# Swapping side chains on a nanobody against a NifU domain protein

The target is the NIF system FeS cluster assembly NifU N-terminal domain-containing protein from Rhabditida.

Target sequence: MAFRLVPSTVRALSCPKVPLVTSTAKYHEKVIDHYENPRNVGALDKNDPNVGTGIVGAPACGDVMKLQIKVDENGKIVDAKFKTFGCGSAIASSSLATEWIRGKTIEYAGSIKNDQIAKELCLPPVKLHCSMLAQDAIEAALKDYKKKQGTKETAAGGESN

Starting nanobody, numbered sequentially along the chain: EVQLVESGGGTVQPGGSLRLSCEVSGTNFFILAMGWDRQAPGKQRELVATIDEYGDIKYADSVKGRFAISRDKDKNTVYLEMNNLKPEDTAVYYCDVLPVDEDDLRPIRSWGQGTQVTVSS

The predicted pose of the binder on its target:
């Protein structure tokens, strides 16, 4: 909730769910592209020890984002998937995030900031929370992955010594 | 859907303490936020305290410094430590959670049945 853009004194509807069809006419071309042709929609096995899962949300606005990464032995993100319940900007931010991190290291993914996403998609001020959710989703997925790697080591991971 | 089991209510004298707990159970869910609402006789339901997935906490002004919210993520349980209780704290306290289904991500706010807290002088 620290990353919500809606102050507690503002009505809950100040960040309403935007109808996907009618809102796309006012968005930058990259948002429309990612909305109409989302990259990496889907799911990975959350129980796979090499998959990190991040689920984040903005309860006041109803946006929820799930982002999953599969990481190889070298720290490379070999697969990235997302699912988003929310507005077109939330979908575009998730889609862009997965496109940027796929094929990159977990260090690179951890360096991505919301202002980079917002700038690339030319998000208006009222939609900046969508880029923040995307940053948070990456961070949550990385945290989950790293937690699993610690558990894998203590639980006698799959590789012999 | 999720099920909520509340416990810990009761009657205490002013200055006393109580600890409420609420355990959330079910399958295939992720909790975005947990907390407590209360409704005193003749008053509207009001938020008392919340804790989100990041551990960020909010309190109503009337309970700051006296109440402490916490959660156990492994047990999907939220607690409310209520200290220095006053007659004004007399209310039905409701567990207030915001779970989402991990597959469709639709958030559906849920409340418990409520537990009575009575502070009598």
């Amino acid at each position: 909730m620290a990353f919500r853009l809606v102050p507690s004194t503002v009505r809950a509807l100040s960040c309403p769910k935007v109808p996907l069809v009618t809102s796309t006419a006012k968005y930058h071309e990259k948002v429309i592209d990612h909305y109409e042709n989302p990259r990496n929609v889907g799911a990975l096995d959350k129980n796979d020890p090499n998959v990190g899962t991040g689920i984040v949300g903005a309860p006041a606005c109803g946006d929820v984002m799930k982002l999953q990464i599969k990481v190889d032995e070298n720290g490379k993100i070999v697969d990235a998937k997302f699912k988003t319940f929310g507005c077109g900007s939330a979908i575009a931010s998730s889609s862009l995030a997965t496109e940027w991190i796929r094929g990159k290291t977990i260090e690179y993914a951890g360096s991505i900031k919301n202002d980079q996403i917002a700038k690339e998609l030319c998000l208006p001020p009222v939609k900046l929370h969508c880029s923040m959710l995307a940053q948070d989703a990456i961070e949550a997925a990385l945290k989950d992955y790293k937690k699993k790697q610690g558990t894998k080591e203590t639980a006698a991971g799959g590789e012999s010594n | 859907e999720v099920q909520l089991v509340e416990s810990g209510g009761g009657t205490v004298q002013p200055g006393g303490s109580l600890r409420l707990s609420c355990e959330v159970s079910g399958t295939n869910f992720f909790i975005l936020a947990m907390g407590w609402d209360r409704q005193a006789p003749g008053k509207q339901r009001e938020l008392v305290a919340t804790i989100d997935e990041y551990g960020d906490i909010k309190y109503a002004d009337s309970v700051k410094g006296r109440f402490a919210i916490s959660r156990d993520k492994d047990k999907n349980t939220v607690y409310l430590e209520m200290n220095n209780l006053k007659p004004e704290d007399t209310a039905v306290y409701y567990c207030d959670v915001l779970p989402v289904d991990e597959d469709d991500l639709r958030p559906i706010r849920s409340w418990g049945q409520g537990t009575q807290v009575t502070v009598s002088s």

Every structure and binding outcome here comes from a prediction model, and none has been measured in the lab.

## L105Y

Q: What does L105Y do in the binder's CDR3?

A: It is predicted to diminish binding. Leucine packs against the target's V64, K66, K83 and T84, all on strands, whereas the mutant has no reliable pose. Tyrosine's extra length and polar tip may suit that patch poorly.

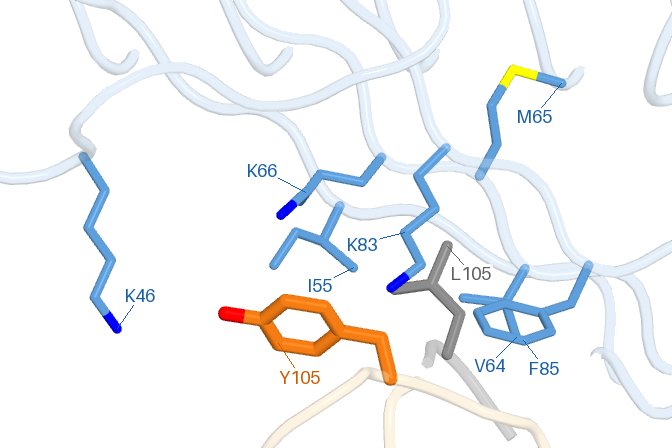
L105Y beside target K46, I55, V64, M65, K66, K83 and F85, with the old side chain gray, the new orange and target residues blue. Dashes in these pictures mark polar contacts in a single prediction; the discussion ignores those that don't recur across predictions.

## L105W

Q: How does L105W compare?

A: Predicted affinity falls. Leucine's strand contacts again give way to an uncertain placement, perhaps because tryptophan is too bulky. The starting design remains the running best.

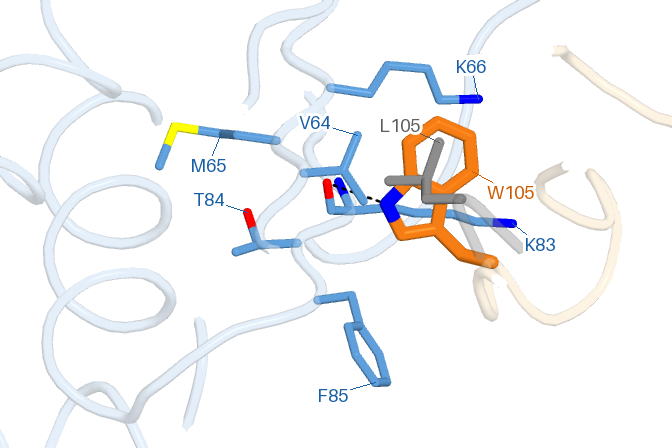
L105W with target V64, M65, K66, K83, T84 and F85.

## D56W

Q: What about D56W, in CDR2?

A: The swap is predicted to be neutral and is not kept. The pose shifts, but neither side chain holds a steady contact, which may explain why such different residues fare alike.

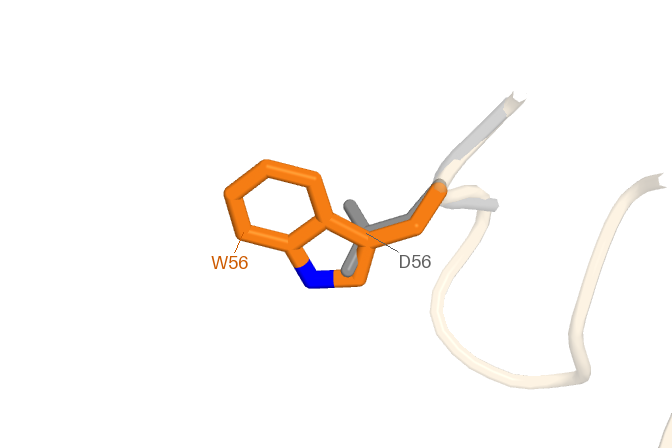
D56W, with the old binder laid onto the new pose and no target residue near enough to draw.

## D104E

Q: Does D104E, in CDR3, make a difference?

A: The modelled interaction gets stronger, and this mutant becomes the running best. Aspartate only grazes the target's F85 and the longer glutamate has no steady partner, so the contacts don't explain the gain.

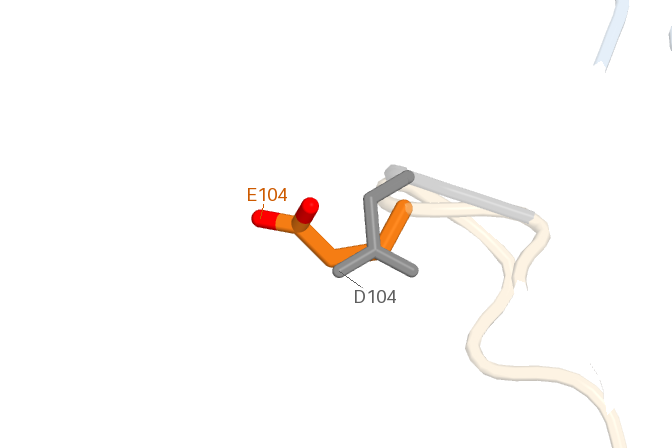
D104E, with no target residue near enough to draw.

## E102D

Q: What happens when E102D shortens another acidic side chain in CDR3?

A: The modelled interaction gets weaker. Glutamate forms a salt bridge with the target's K46, packs against its I55 and makes a backbone hydrogen bond with its K66. Aspartate keeps only the salt bridge.

Binder L32 picks up target V64, but binder P107 loses it, and binder N28 loses its hydrogen bond to target K46. Reach seems to matter here as well as charge.

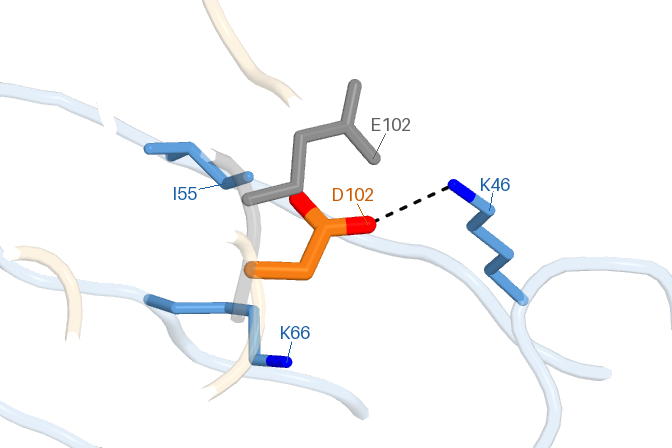
E102D with target K46, I55 and K66.

## F30H

Q: How does F30H fare in CDR1?

A: It is predicted to boost binding and joins D104E in the running best. Phenylalanine simply rests against the target's I55, while histidine keeps that packing and hydrogen-bonds to the I55 backbone. Binder E53 also gains a hydrogen bond to the backbone of target G57. A ring with polar nitrogens probably suits a strand that offers both a greasy side chain and an accessible backbone.

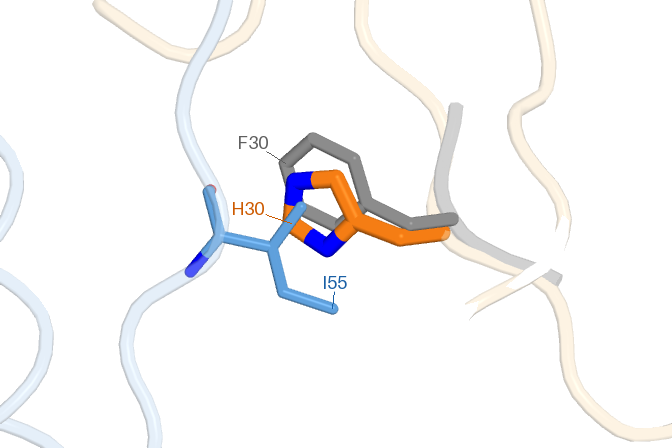
F30H with target I55.

## H30Y + Y54F + L98V + L105K

Q: What comes of H30Y + Y54F + L98V + L105K?

A: Predicted affinity falls sharply, and the complex cannot be modelled with confidence. In the running best, binder H30 holds target I55, binder Y54 hydrogen-bonds to and packs against D136 on a target helix, and binder L98 touches P59 in a target loop.

Phenylalanine lacks tyrosine's hydroxyl, and lysine at 105 would sit near the target's K66 and K83. Either could hurt, but no swap can be singled out.

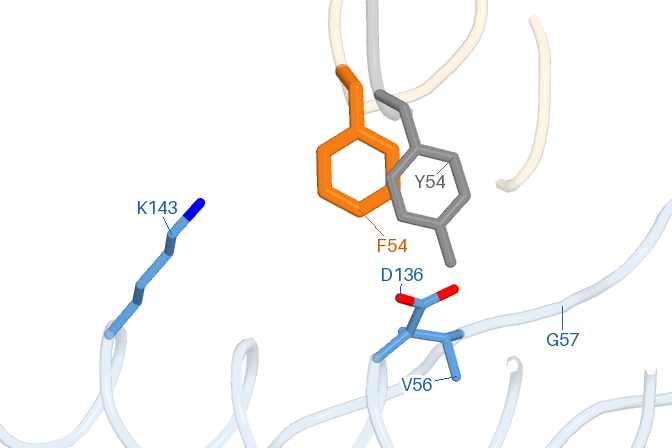
Y54F with target V56, G57, D136 and K143, the mutant laid onto the earlier design's pose.

## H30R + Y54R + L98T + L105V

Q: And H30R + Y54R + L98T + L105V, at the same positions?

A: This set is predicted to destabilize the complex greatly, leaving no trustworthy pose. Arginines replace the rings that meet target I55 and D136, while smaller residues replace the leucines on target P59 and the V64 patch. Lost packing is a plausible cause, though the swaps cannot be separated.

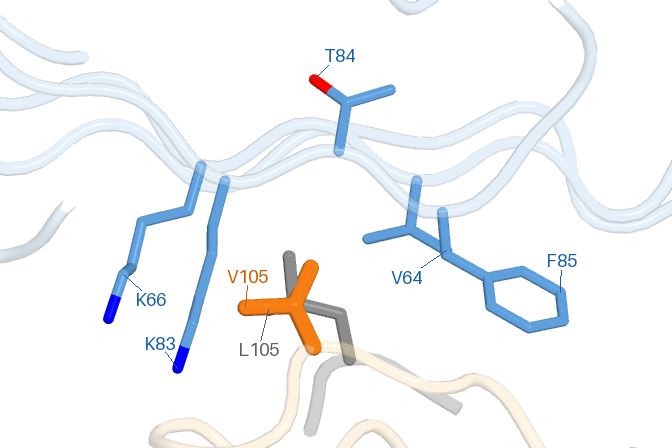
L105V with target V64, K66, K83, T84 and F85.

## E53A

Q: What is the effect of E53A, in CDR2?

A: The swap is predicted to be deleterious. Glutamate hydrogen-bonds to the backbone of target G57, and alanine makes no lasting contact. Its methyl group cannot offer that bond, which likely contributes to the loss.

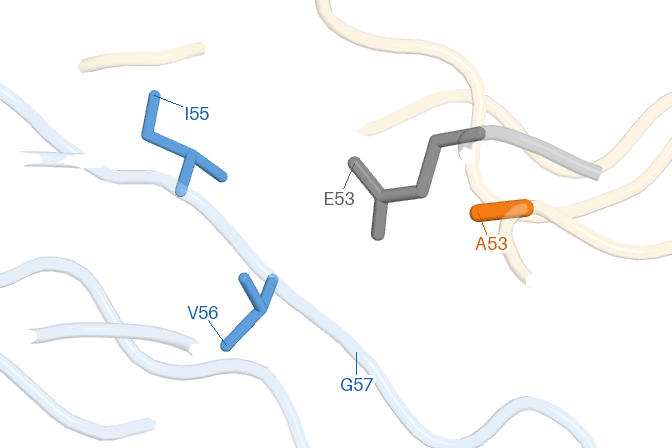
E53A with target I55, V56 and G57.

## E53Q

Q: Where does E53Q land?

A: Predicted affinity falls, so the running best keeps its glutamate. Glutamine retains the bond to target G57 and adds packing on target V56, but the pose shifts. Binder L32 gains target V56, binder L105 gains target M65, and binder P107 loses target V64. These trades don't clearly explain the drop, but keeping the G57 bond is evidently not enough.

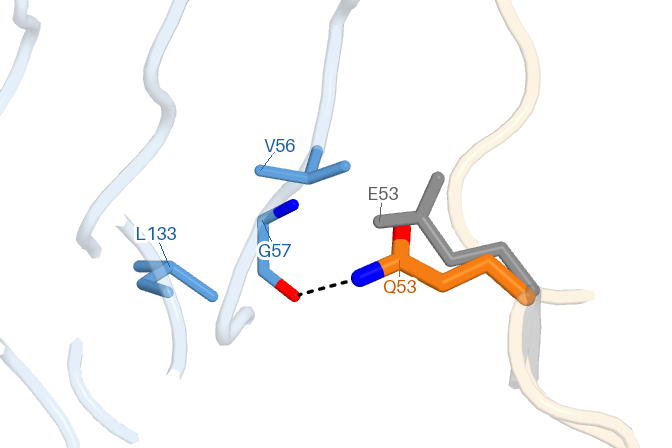
E53Q with target V56, G57 and L133, the old binder laid onto the new pose.

## E53Q + Y54K + D56T + P99W

Q: What does E53Q + Y54K + D56T + P99W do?

A: The combination is predicted to stabilize the complex, and all four swaps enter the running best. Binder Q53 now hydrogen-bonds to the backbone of target I55 as well as G57. Binder K54 forms a salt bridge with target D136, replacing tyrosine's hydrogen bond and packing. Binder positions 56 and 99 have no steady contact before or after.

Pairing opposite charges is an appealing explanation, but Y54K is not tested alone. E53Q by itself lowers predicted affinity, so its effect may depend on the accompanying swaps.

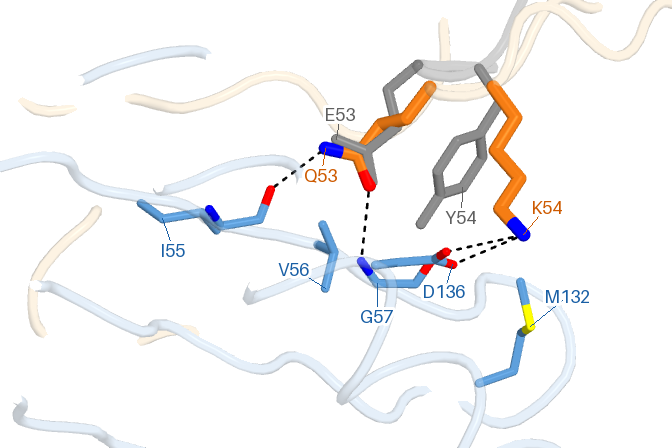
E53Q and Y54K with target I55, V56, G57, M132 and D136.

## N28D + Q53A + K54M + L105Y

Q: How does the mutant N28D + Q53A + K54M + L105Y compare?

A: The modelled interaction gets much weaker, with no dependable pose. Alanine and methionine lack the polar groups that engage the target's I55 and G57 backbone and its D136. Binder N28, which hydrogen-bonds to target K46, changes too. Alanine at 53 and tyrosine at 105 each lower predicted affinity alone in earlier designs, so several losses may be adding up.

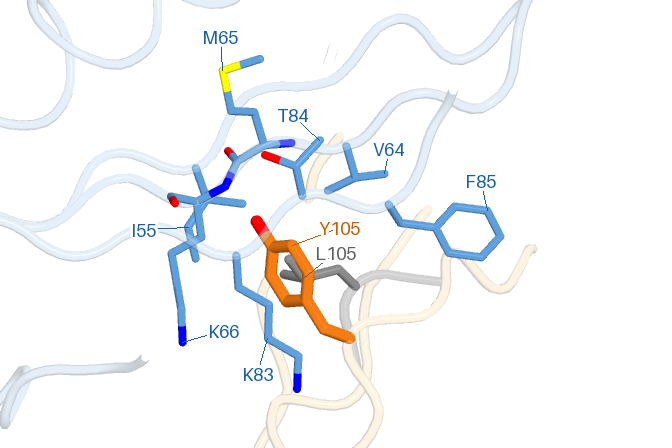
L105Y with target I55, V64, M65, K66, K83, T84 and F85.

## L32M + L98N + E102P + L105K

Q: What follows from L32M + L98N + E102P + L105K?

A: Predicted binding drops steeply, and the binder's placement becomes uncertain. The swaps replace the leucines resting on target G57, P59 and the V64 patch. Proline at 102 also lacks both the charge that pairs with target K46 and a backbone NH. Any of these changes could contribute.

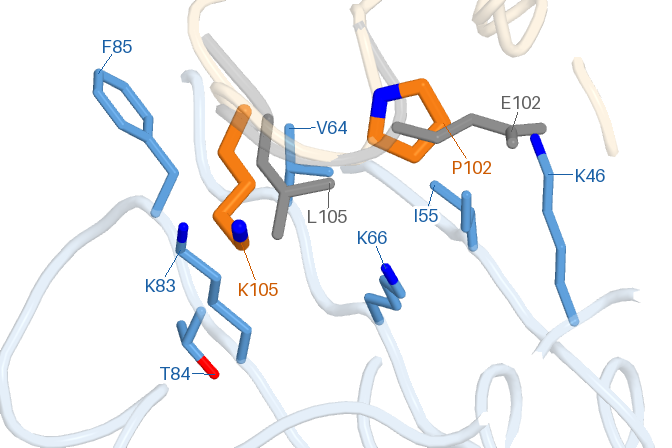
L105K and E102P with target K46, I55, V64, K66, K83, T84 and F85, the mutant laid onto the earlier design's pose.

## V100L + D103S + E104D + L105F

Q: What happens with V100L + D103S + E104D + L105F, all in CDR3?

A: Together they are predicted to diminish binding. Packing does spread: binder L100 adds target I55 to V64, and binder F105 adds target M65, T84 and F85. But serine at 103 loses aspartate's salt bridge with target K66 and backbone hydrogen bond with target K83, and position 104 stops brushing target K83 and F85.

Elsewhere, binder N28 loses its bond to target K46, binder E102 loses its backbone bond to target K66, and binder L32 trades target G57 for V64. The extra packing seems not to repay the lost polar contacts, though no swap is isolated.

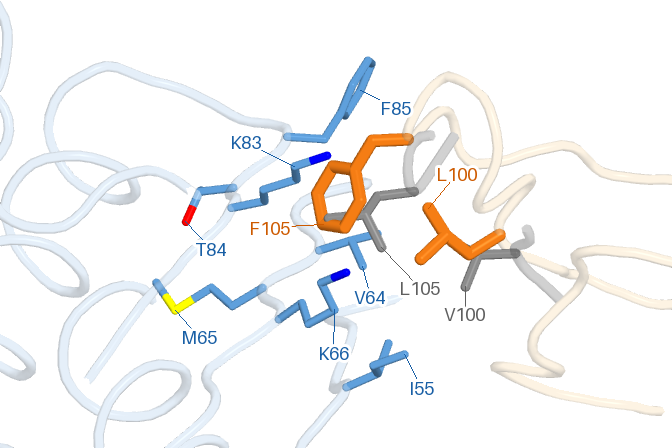
L105F and V100L with target I55, V64, M65, K66, K83, T84 and F85.

## L105I

Q: What about L105I on its own?

A: Predicted affinity stays about level, and the running best keeps leucine. Isoleucine holds on to target V64, K66 and K83 and adds T84 and F85, while binder D103 loses its salt bridge with K66. The gain and loss may cancel.

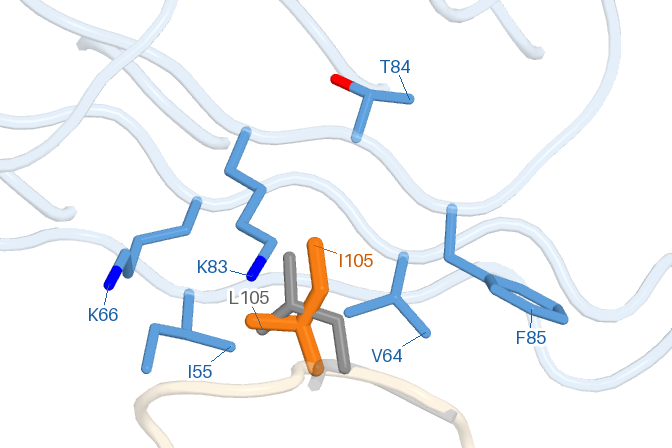
L105I with target I55, V64, K66, K83, T84 and F85.

## L32S

Q: How does L32S play out in CDR1?

A: It is predicted to be strongly deleterious and is not kept. Leucine lies against the target's G57, whereas serine has no steady contact, and binder Q53 also loses its hydrogen bond to G57. Glycine has no side chain, so leucine probably fills the space above it and may help hold Q53 in place.

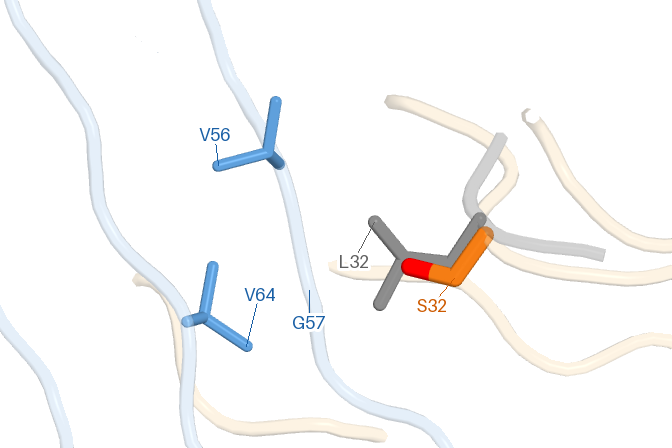
L32S with target V56, G57 and V64.

## The final design

The best design overall carries F30H + E53Q + Y54K + D56T + P99W + D104E. Its interface is modelled with confidence, and it is predicted to bind far more strongly than the start.

Final sequence: EVQLVESGGGTVQPGGSLRLSCEVSGTNFHILAMGWDRQAPGKQRELVATIDQKGTIKYADSVKGRFAISRDKDKNTVYLEMNNLKPEDTAVYYCDVLWVDEDELRPIRSWGQGTQVTVSS

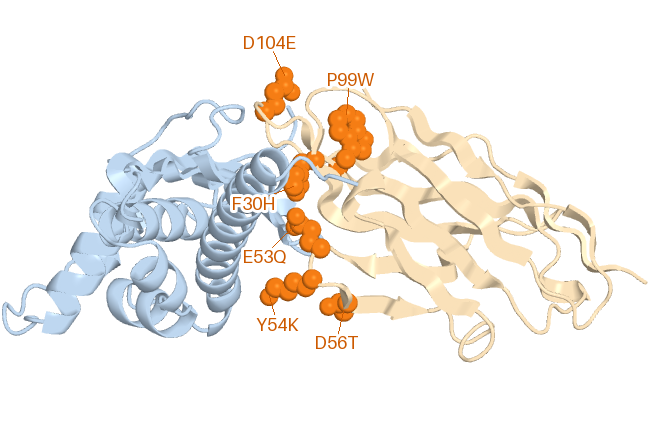
The whole final complex, with the target pale blue, the binder pale orange and side chains that differ from the start as orange spheres.

## What this target wants from a binder

Along the target's I55 to G57 strand, the predictions favor packing combined with hydrogen bonds to the backbone. The binder supplies these with histidine at 30, leucine at 32 and a long polar side chain at 53, where glutamine is favored only alongside other swaps.

Around the target's V64, K66, K83 and F85, they favor a leucine-sized aliphatic residue at binder position 105. Binder V100, R106 and P107 add to that packing, and binder L98 covers target P59.

The favored design also pairs charges: binder E102 with target K46, binder D103 with target K66, and binder K54 with target D136, though the last two are never tested singly. Binder N28 hydrogen-bonds to target K46. Glutamate is preferred at binder position 104 for no visible reason, and framework K73 sits near the target's like-charged K143, an untested possible weakness.

The predictions argue against tyrosine or tryptophan at binder position 105, serine at 32, alanine at 53 and aspartate at 102. They also caution against adding packing at the expense of the polar contacts already in place.